# Side-chain preferences of a minibinder against a bacterial HIT domain-containing protein

A glutamate flanked by a leucine and an arginine marked the centre of the site examined on a bacterial HIT domain-containing protein. A 64-residue minibinder was modelled against this largely helical surface. All structures were predicted, and the changes in binding were computed from those predicted interfaces rather than measured.

Target sequence: MIFENKLVVVEIEPSEIPWIKVFSKRKVKEFSECTVAEKLEIFRVIDIIEKRMISYFNADKINIASFGNLLPQVHWHVMARFETDSYFPEPMWGEKQRQASLDLPSFKVFFKELGECL

Starting binder: RPARELSPASAEYARSQGVDPDTVRDAIARLPAEFSDEVYPYPFPDGSVFIVDDDGNEITFPAR

The predicted pose of the binder on its target:
Amino acid sequence: MIFENKLVVVEIEPSEIPWIKVFSKRKVKEFSECTVAEKLEIFRVIDIIEKRMISYFNADKINIASFGNLLPQVHWHVMARFETDSYFPEPMWGEKQRQASLDLPSFKVFFKELGECL
Amino acid sequence: RPARELSPASAEYARSQGVDPDTVRDAIARLPAEFSDEVYPYPFPDGSVFIVDDDGNEITFPAR
């Protein structure tokens, strides 16, 4: 966990790419069941994460998605994608395209600095 | 009471949305007394500001 307040929890997904999950703190099954404040806070945090990922990692694209088939609590994925990553142009849940060896700045430093910005 | 100050993160977010942080600070200064010290301000490009607190109180200040 890198950030938490009344409305959201921000967690790291371990991966070759920078990958963050933004959860509703309240156990809400579907996005439409979130309050206005919960929705606004989720998207404020996503906006900041995306901008920080672009500036820090020089990502080729940010992917943003929400599923929940395995964990039915509202959460949103924010992922920094690279044309050379193992899955590009497929989603991270798709078919692996190559064996990547990404040369990226420290994830530990990024997550610490991000938590200070939220 | 200093508790209702605009955080650096919230000021930066306001700027990223094209909103002067002072618009958000002015909205916070006008909050009714029943709002708790911890508030979550959400500025919109039209200049309106939606604010919620830890207790679920909500208010919208229309654009000036």
């Amino acid at each position: 966990m890198i950030f938490e307040n009344k409305l959201v929890v921000v967690e790291i997904e371990p991966s070759e790419i920078p990958w963050i999950k933004v959860f509703s703190k309240r156990k809400v099954k579907e996005f439409s069941e979130c309050t206005v404040a919960e929705k606004l806070e989720i998207f404020r945090v996503i906006d900041i994460i995306e901008k920080r990922m672009i500036s820090y990692f020089n990502a080729d694209k940010i992917n943003i998605a929400s599923f929940g088939n395995l964990l039915p609590q509202v959460h949103w994925h924010v992922m920094a994608r690279f044309e050379t990553d193992s899955y590009f142009p497929e989603p991270m849940w798709g078919e692996k395209q190559r064996q990547a060896s990404l040369d990226l700045p420290s994830f530990k430093v990024f997550f610490k600095e991000l938590g200070e910005c939220l | 009471r200093p508790a209702r100050e605009l955080s650096p993160a919230s000021a930066e977010y306001a700027r990223s949305q094209g909103v002067d942080p002072d618009t958000v600070r002015d909205a916070i200064a006008r909050l009714p007394a029943e709002f708790s010290d911890e508030v979550y301000p959400y500025p919109f490009p039209d200049g309106s500001v939606f604010i919620v607190d830890d207790d679920g109180n909500e208010i919208t200040f229309p654009a000036r």

The binder's first two strands faced target Val36, Ala37, Leu40 and Glu41 and the loop from Asn5 to Leu7. Its first helix lay against target Arg44, Asp47 and Leu118. Each trial was compared with the baseline, the best design up to that point.

## The strands facing target Leu40 and Glu41

Trial 1 combined the binder replacements Tyr13Phe, Ala27Gln, Tyr42Val and Phe50Leu. Tyr13 had rested on target Arg44 and Asp47, and Phe50 on Val36, Ala37 and Leu40. Tyr42 had packed against target Leu40 and Glu41 and hydrogen-bonded to the latter, while Ala27 had no steady contact. The variant came out far behind in the prediction and could not be placed confidently. Losing two rings and their coverage of the target helix was a plausible cause.

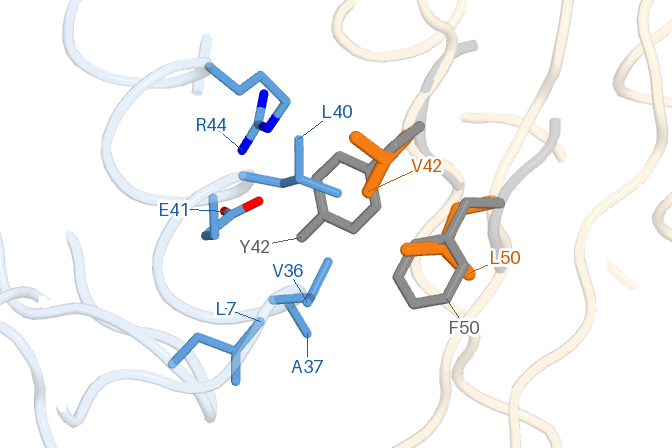
Tyr42Val and Phe50Leu near target Val36, Leu40 and Glu41, overlaid on the earlier pose, with old side chains gray, new ones orange and target residues blue. Only one of the repeated predictions is pictured each time, with dashes for its possible hydrogen bonds; the description keeps to bonds found in a majority of the models.

Trial 2 paired Glu34Lys and Ser36Gly, at binder loop positions without steady contacts, with Tyr42Phe, at the partner of target Glu41. The predicted effect was negative, and no reliable pose emerged. Phenylalanine lacks the hydroxyl that can donate a hydrogen bond to a carboxylate, although the loop replacements may also have mattered.

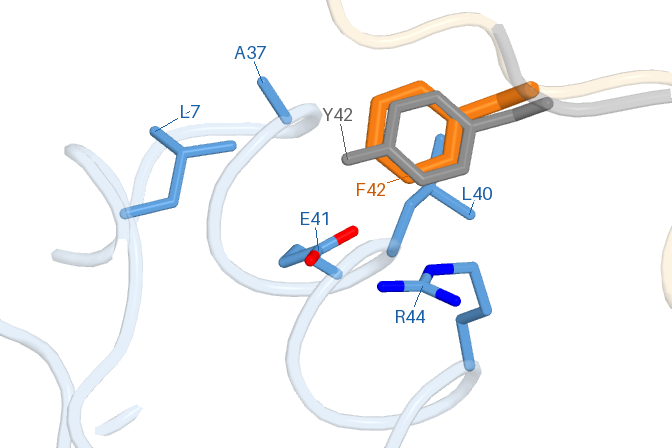
Tyr42Phe beside target Leu40, Glu41 and Arg44.

Trial 3 introduced Tyr40Val, Phe44Ile, Phe50His and Asp55Asn. Binder Tyr40 had lain against target Asn5 and Leu7, Phe44 and Phe50 had shared Leu40, and Asp55 had only grazed Lys6. The design underperformed badly in silico, leaving its position uncertain. Smaller or more polar side chains probably covered the nonpolar surface less well, but no single replacement could be blamed.

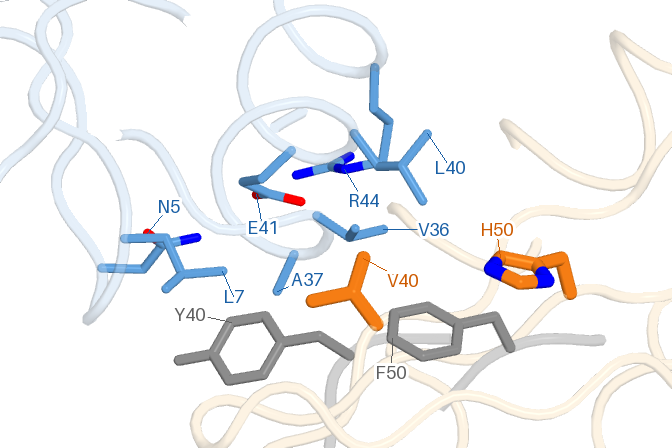
Tyr40Val and Phe50His with target Asn5, Leu7, Val36 and Leu40.

Trial 4 made one replacement, Tyr42Gln, at the binder residue spanning target Leu40 and Glu41. It was predicted to be very harmful, and the complex had no dependable pose. Glutamine can donate hydrogen bonds, so polarity alone seemed insufficient. The tyrosine ring probably both supplied packing and held its hydroxyl in place.

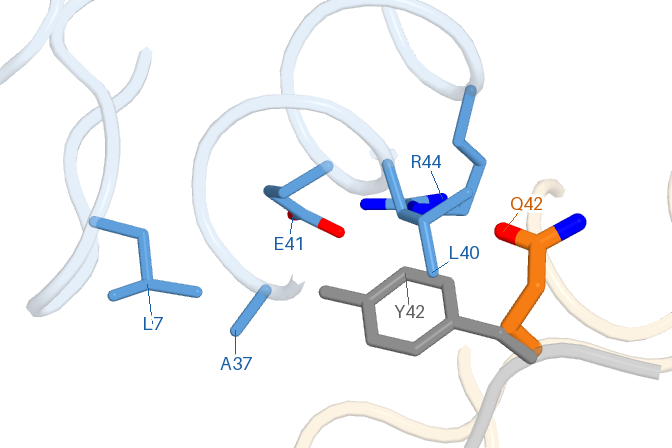
Tyr42Gln near target Leu40 and Glu41.

## The first helix and the strands beside it

Trial 5 tested Ser10Tyr in the binder's first helix, where serine had made no steady contact. The variant came out far ahead in the prediction and became the baseline. Tyr10 hydrogen-bonded to target Glu41 and packed against Arg44, while binder Tyr13 lost its packing on Asp47. The longer side chain apparently bridged a gap that serine could not, offering a flat ring to the arginine and another hydroxyl to the glutamate.

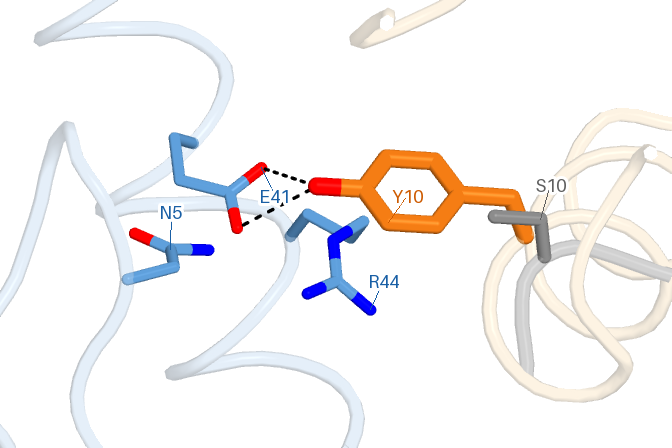
Ser10Tyr with target Asn5, Glu41 and Arg44.

Trial 6 combined Arg4Asp, Val39Ile, Phe44Met and Val52Ala. Binder Phe44 had contacted target Leu40 and Val52 had contacted Ala37, whereas the other two had no steady partner. The design outperformed the baseline in silico, and all four replacements were carried forward. Met44 still packed on Leu40, Ala52 only brushed Ala37, and Asp4 and Ile39 stayed clear of the target. Flexible methionine can mould itself against a leucine, but these contacts did not explain the gain.

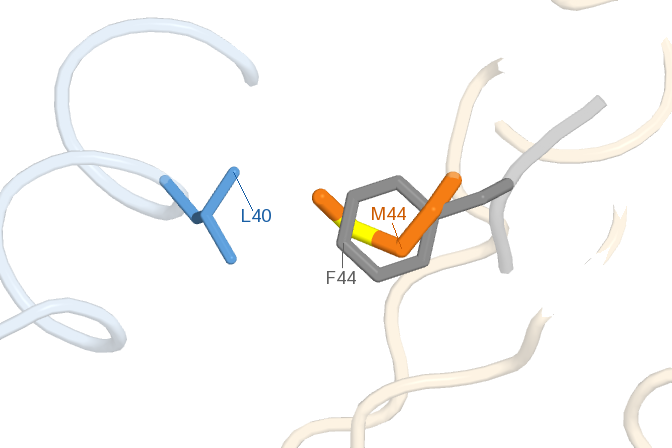
Phe44Met against target Leu40.

## The binder's loops and third strand

Trial 7 made Ala33Glu and Asp37Gly in a binder loop and Ile59Val in the third strand. None of the old residues had steadily touched the target. The predicted effect was neutral, and the baseline was kept. The new residues made no steady contacts either. A hydrogen bond that binder Tyr40 had by then formed with the backbone of target Lys6 disappeared at no evident cost.

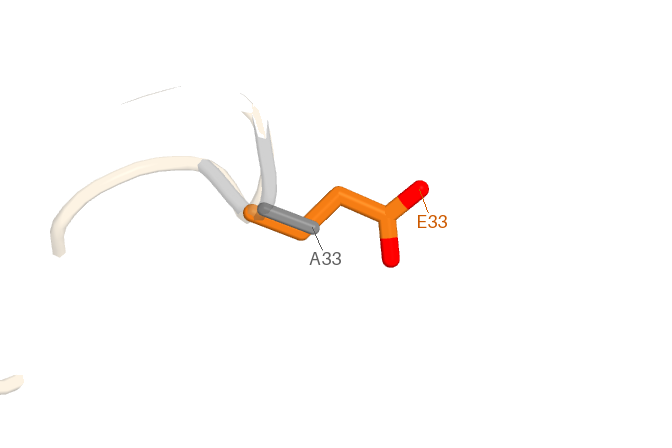
Ala33Glu, with no target residue close enough to be drawn.

Trial 8 examined Ala33Glu alone, at the same non-contacting loop position. It was predicted to be harmless but was not adopted. The added charge found no target partner, which probably explained the indifference.

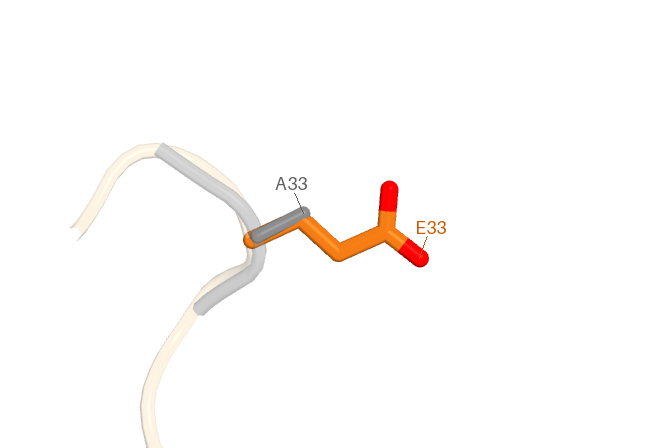
The binder around Ala33Glu, with no target residue in range.

## The aromatic positions and the contact with target Lys6

Trial 9 introduced Tyr10Trp, Phe50Lys and Asp54Met. Binder Tyr10 had hydrogen-bonded to target Glu41 and Arg44, Phe50 had covered Val36, Ala37 and Leu40, and Asp54 had rested on Lys6. The predicted effect was strongly negative. Trp10 packed on Arg44 without the hydrogen bonds, Lys50 barely reached Val36 and Leu40, and Met54 lay against Lys6 and Leu7.

Elsewhere, binder Tyr13 gained target Ile48, Tyr42 bonded to the backbone of Ala37 and Glu41, and Tyr40 lost its contacts with Asn5 and the Lys6 backbone. The new contacts apparently could not offset the missing Tyr10 hydroxyl and a charged residue facing a nonpolar patch, although these effects were not separated.

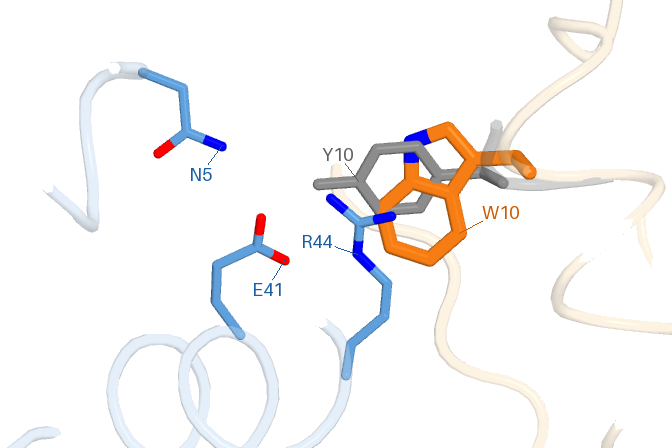
Tyr10Trp near target Asn5, Glu41 and Arg44.

Trial 10 comprised Ala9Lys, Gln17His, Tyr42Met and Asp54Trp. Binder Ala9 had sat against target Leu118, and Gln17 had skimmed Asp47 and Lys51. Tyr42 had engaged Leu40 and Glu41, and Asp54 had met Lys6. The variant fell far behind in the prediction, with no trustworthy placement. Methionine offers neither ring nor hydroxyl, consistent with the earlier results at position 42, though added bulk at positions 9 and 54 could also have interfered.

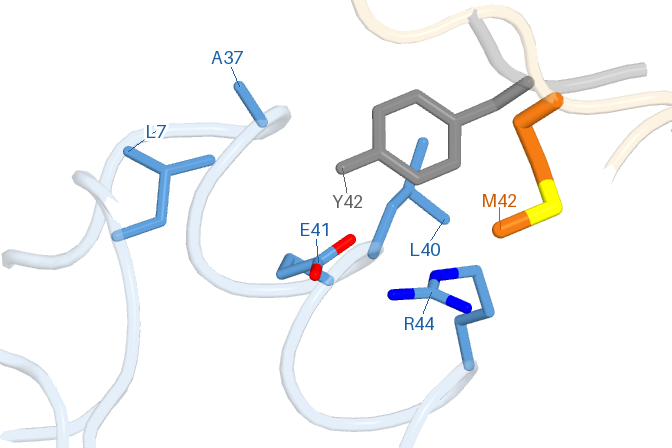
Tyr42Met facing target Leu40, Glu41 and Arg44.

Trial 11 replaced four binder aromatics through Tyr13Gln, Tyr40Phe, Tyr42Phe and Phe50Val. These had contacted, respectively, target Arg44 and Asp47, the Asn5 to Leu7 loop, Leu40 and Glu41, and the patch around Val36. The set was predicted to be very harmful, and the pose was unresolved. Removing two rings and the hydroxyls of the other two probably weakened packing and hydrogen bonding together.

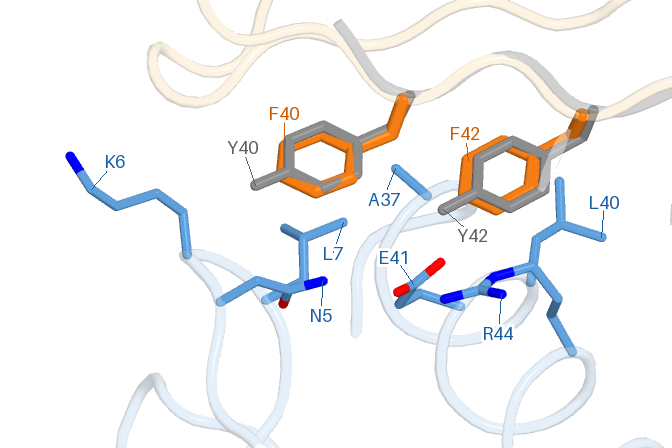
Tyr42Phe and Tyr40Phe with target Lys6, Leu7, Leu40 and Glu41.

## The edge of the interface

Trial 12 tested Ile59Val alone, at a binder strand position with no steady target contact. It came out level in the prediction and was not retained. Valine likewise stayed off the target, and as another β-branched residue it probably suited the strand equally well.

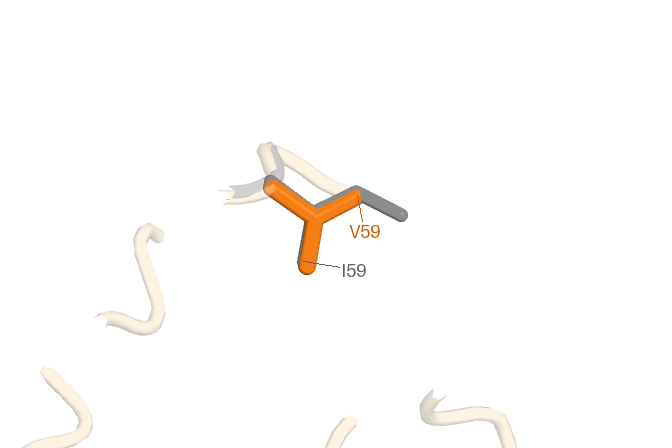
Ile59Val, with no target residue near enough to show.

Trial 13 isolated Asp37Gly, at a binder loop residue that had not engaged the target. The predicted effect was negligible, so the baseline stood. Glycine added no contact, and the bond from binder Tyr40 to the target Lys6 backbone was again lost, suggesting that it was dispensable.

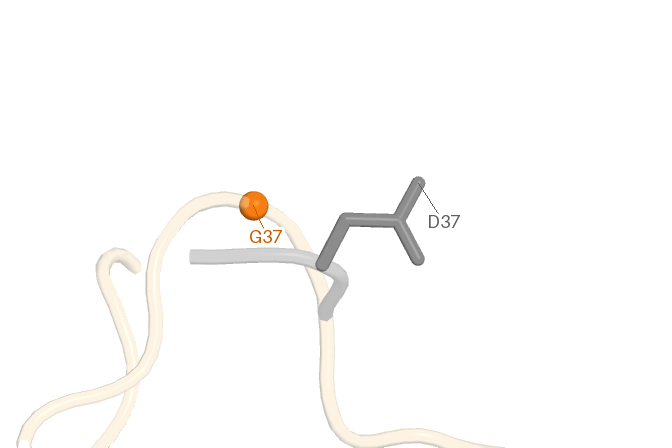
Asp37Gly, with no target residue within drawing range.

Trial 14 joined Ala33Glu and Asp37Gly with Glu38Phe. Of the old binder residues, only Glu38 had touched the target, lightly at Lys6. The combination came out ahead in the prediction and became the baseline. None of the new residues made a steady contact, and Tyr40 again lost its backbone bond, so the contacts offered no explanation. The earlier neutrality of the other two replacements pointed toward Glu38Phe, but it was never tested alone.

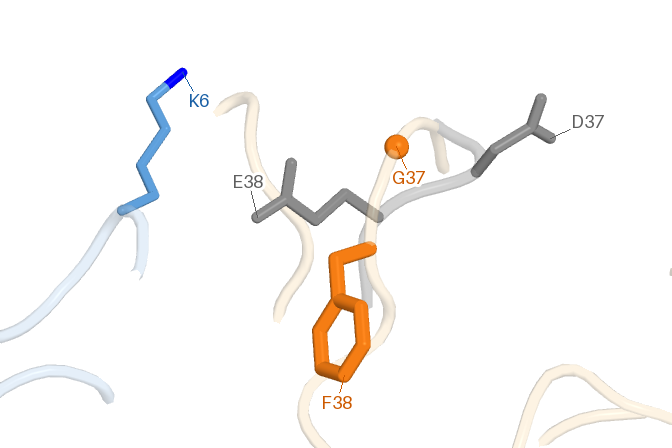
Glu38Phe and Asp37Gly with target Lys6.

## The patch around target Val36 and its neighbours

Trial 15 made Met44Ile, Phe50Ile and Glu58Ile. Binder Met44 had packed on target Leu40, Phe50 had spanned Val36, Ala37 and Leu40, and Glu58 had grazed Thr35 and Ala37. The design underperformed by a wide margin in silico. Ile44 had no steady contact and Ile50 kept only Leu40, although Ile58 reached Val36 and binder Tyr13 gained Ile48. Isoleucine seemed too short at positions 44 and 50, suggesting that reach mattered as well as hydrophobicity.

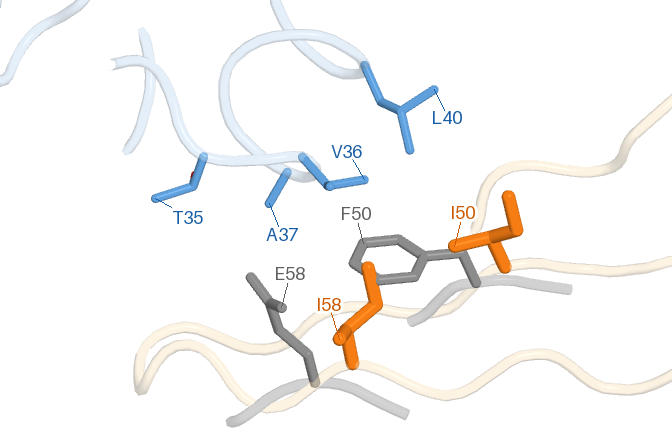
Phe50Ile and Glu58Ile with target Thr35, Val36, Ala37 and Leu40.

Trial 16 combined Tyr10Ser, Ser16Gln, Asp54Trp and Glu58Thr. Binder Tyr10 had engaged target Glu41 and Arg44, and Asp54 had packed on Lys6 and formed a backbone hydrogen bond with it. Ser16 had lightly touched Asp47 and Lys51, as Glu58 had Thr35 and Ala37. The predicted effect was strongly negative, and the binder could not be positioned with confidence. Reversing the replacement from trial 5 probably contributed, though the other three may have added to the loss.

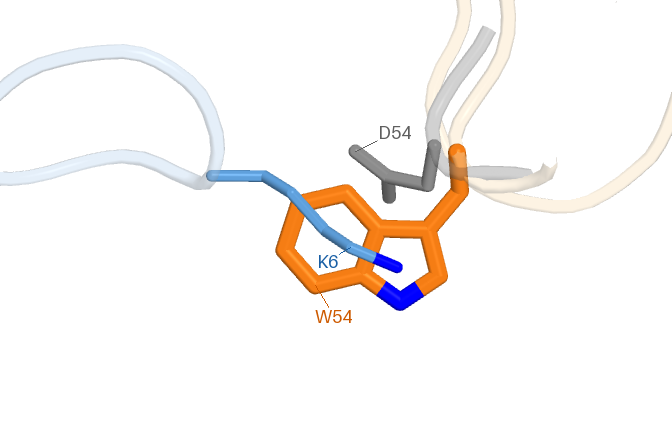
Asp54Trp beside target Lys6, overlaid on the earlier design's pose.

## The interface as a whole

The best design came from trial 14. It carried Arg4Asp, Ser10Tyr, Ala33Glu, Asp37Gly, Glu38Phe, Val39Ile, Phe44Met and Val52Ala, had a confidently modelled interface, and came out far ahead of the starting binder in the prediction.

Final binder: RPADELSPAYAEYARSQGVDPDTVRDAIARLPEEFSGFIYPYPMPDGSVFIADDDGNEITFPAR

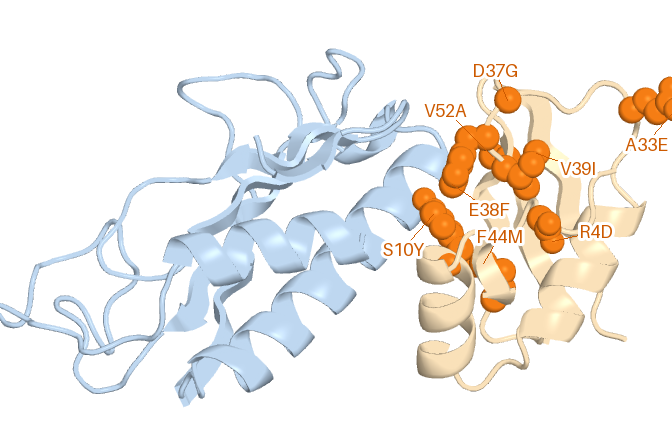
The final complex, with the target pale blue, the binder pale orange and side chains that differ from the start shown as orange spheres.

The predictions favored tyrosines at binder positions 10 and 42, both hydrogen-bonding to target Glu41 and packing on Arg44, with Tyr42 also covering Leu40. Single replacements supported both choices. On evidence from combined replacements, they also favored a broad nonpolar ring at position 50, over target Val36, Ala37 and Leu40, and a long hydrophobic side chain such as methionine at position 44.

The remaining contacts came from binder Ala9 on target Leu118, Tyr13 on Arg44 and Asp47, Tyr40 on Leu7, and Asp54 on Lys6. Their individual requirements were not established, whereas binder positions 33, 37 and 59 tolerated the replacements tried. Overall, the predictions argued against giving up the ring or hydroxyl at positions 10 and 42, and against short, polar or charged side chains over the patch around target Leu40.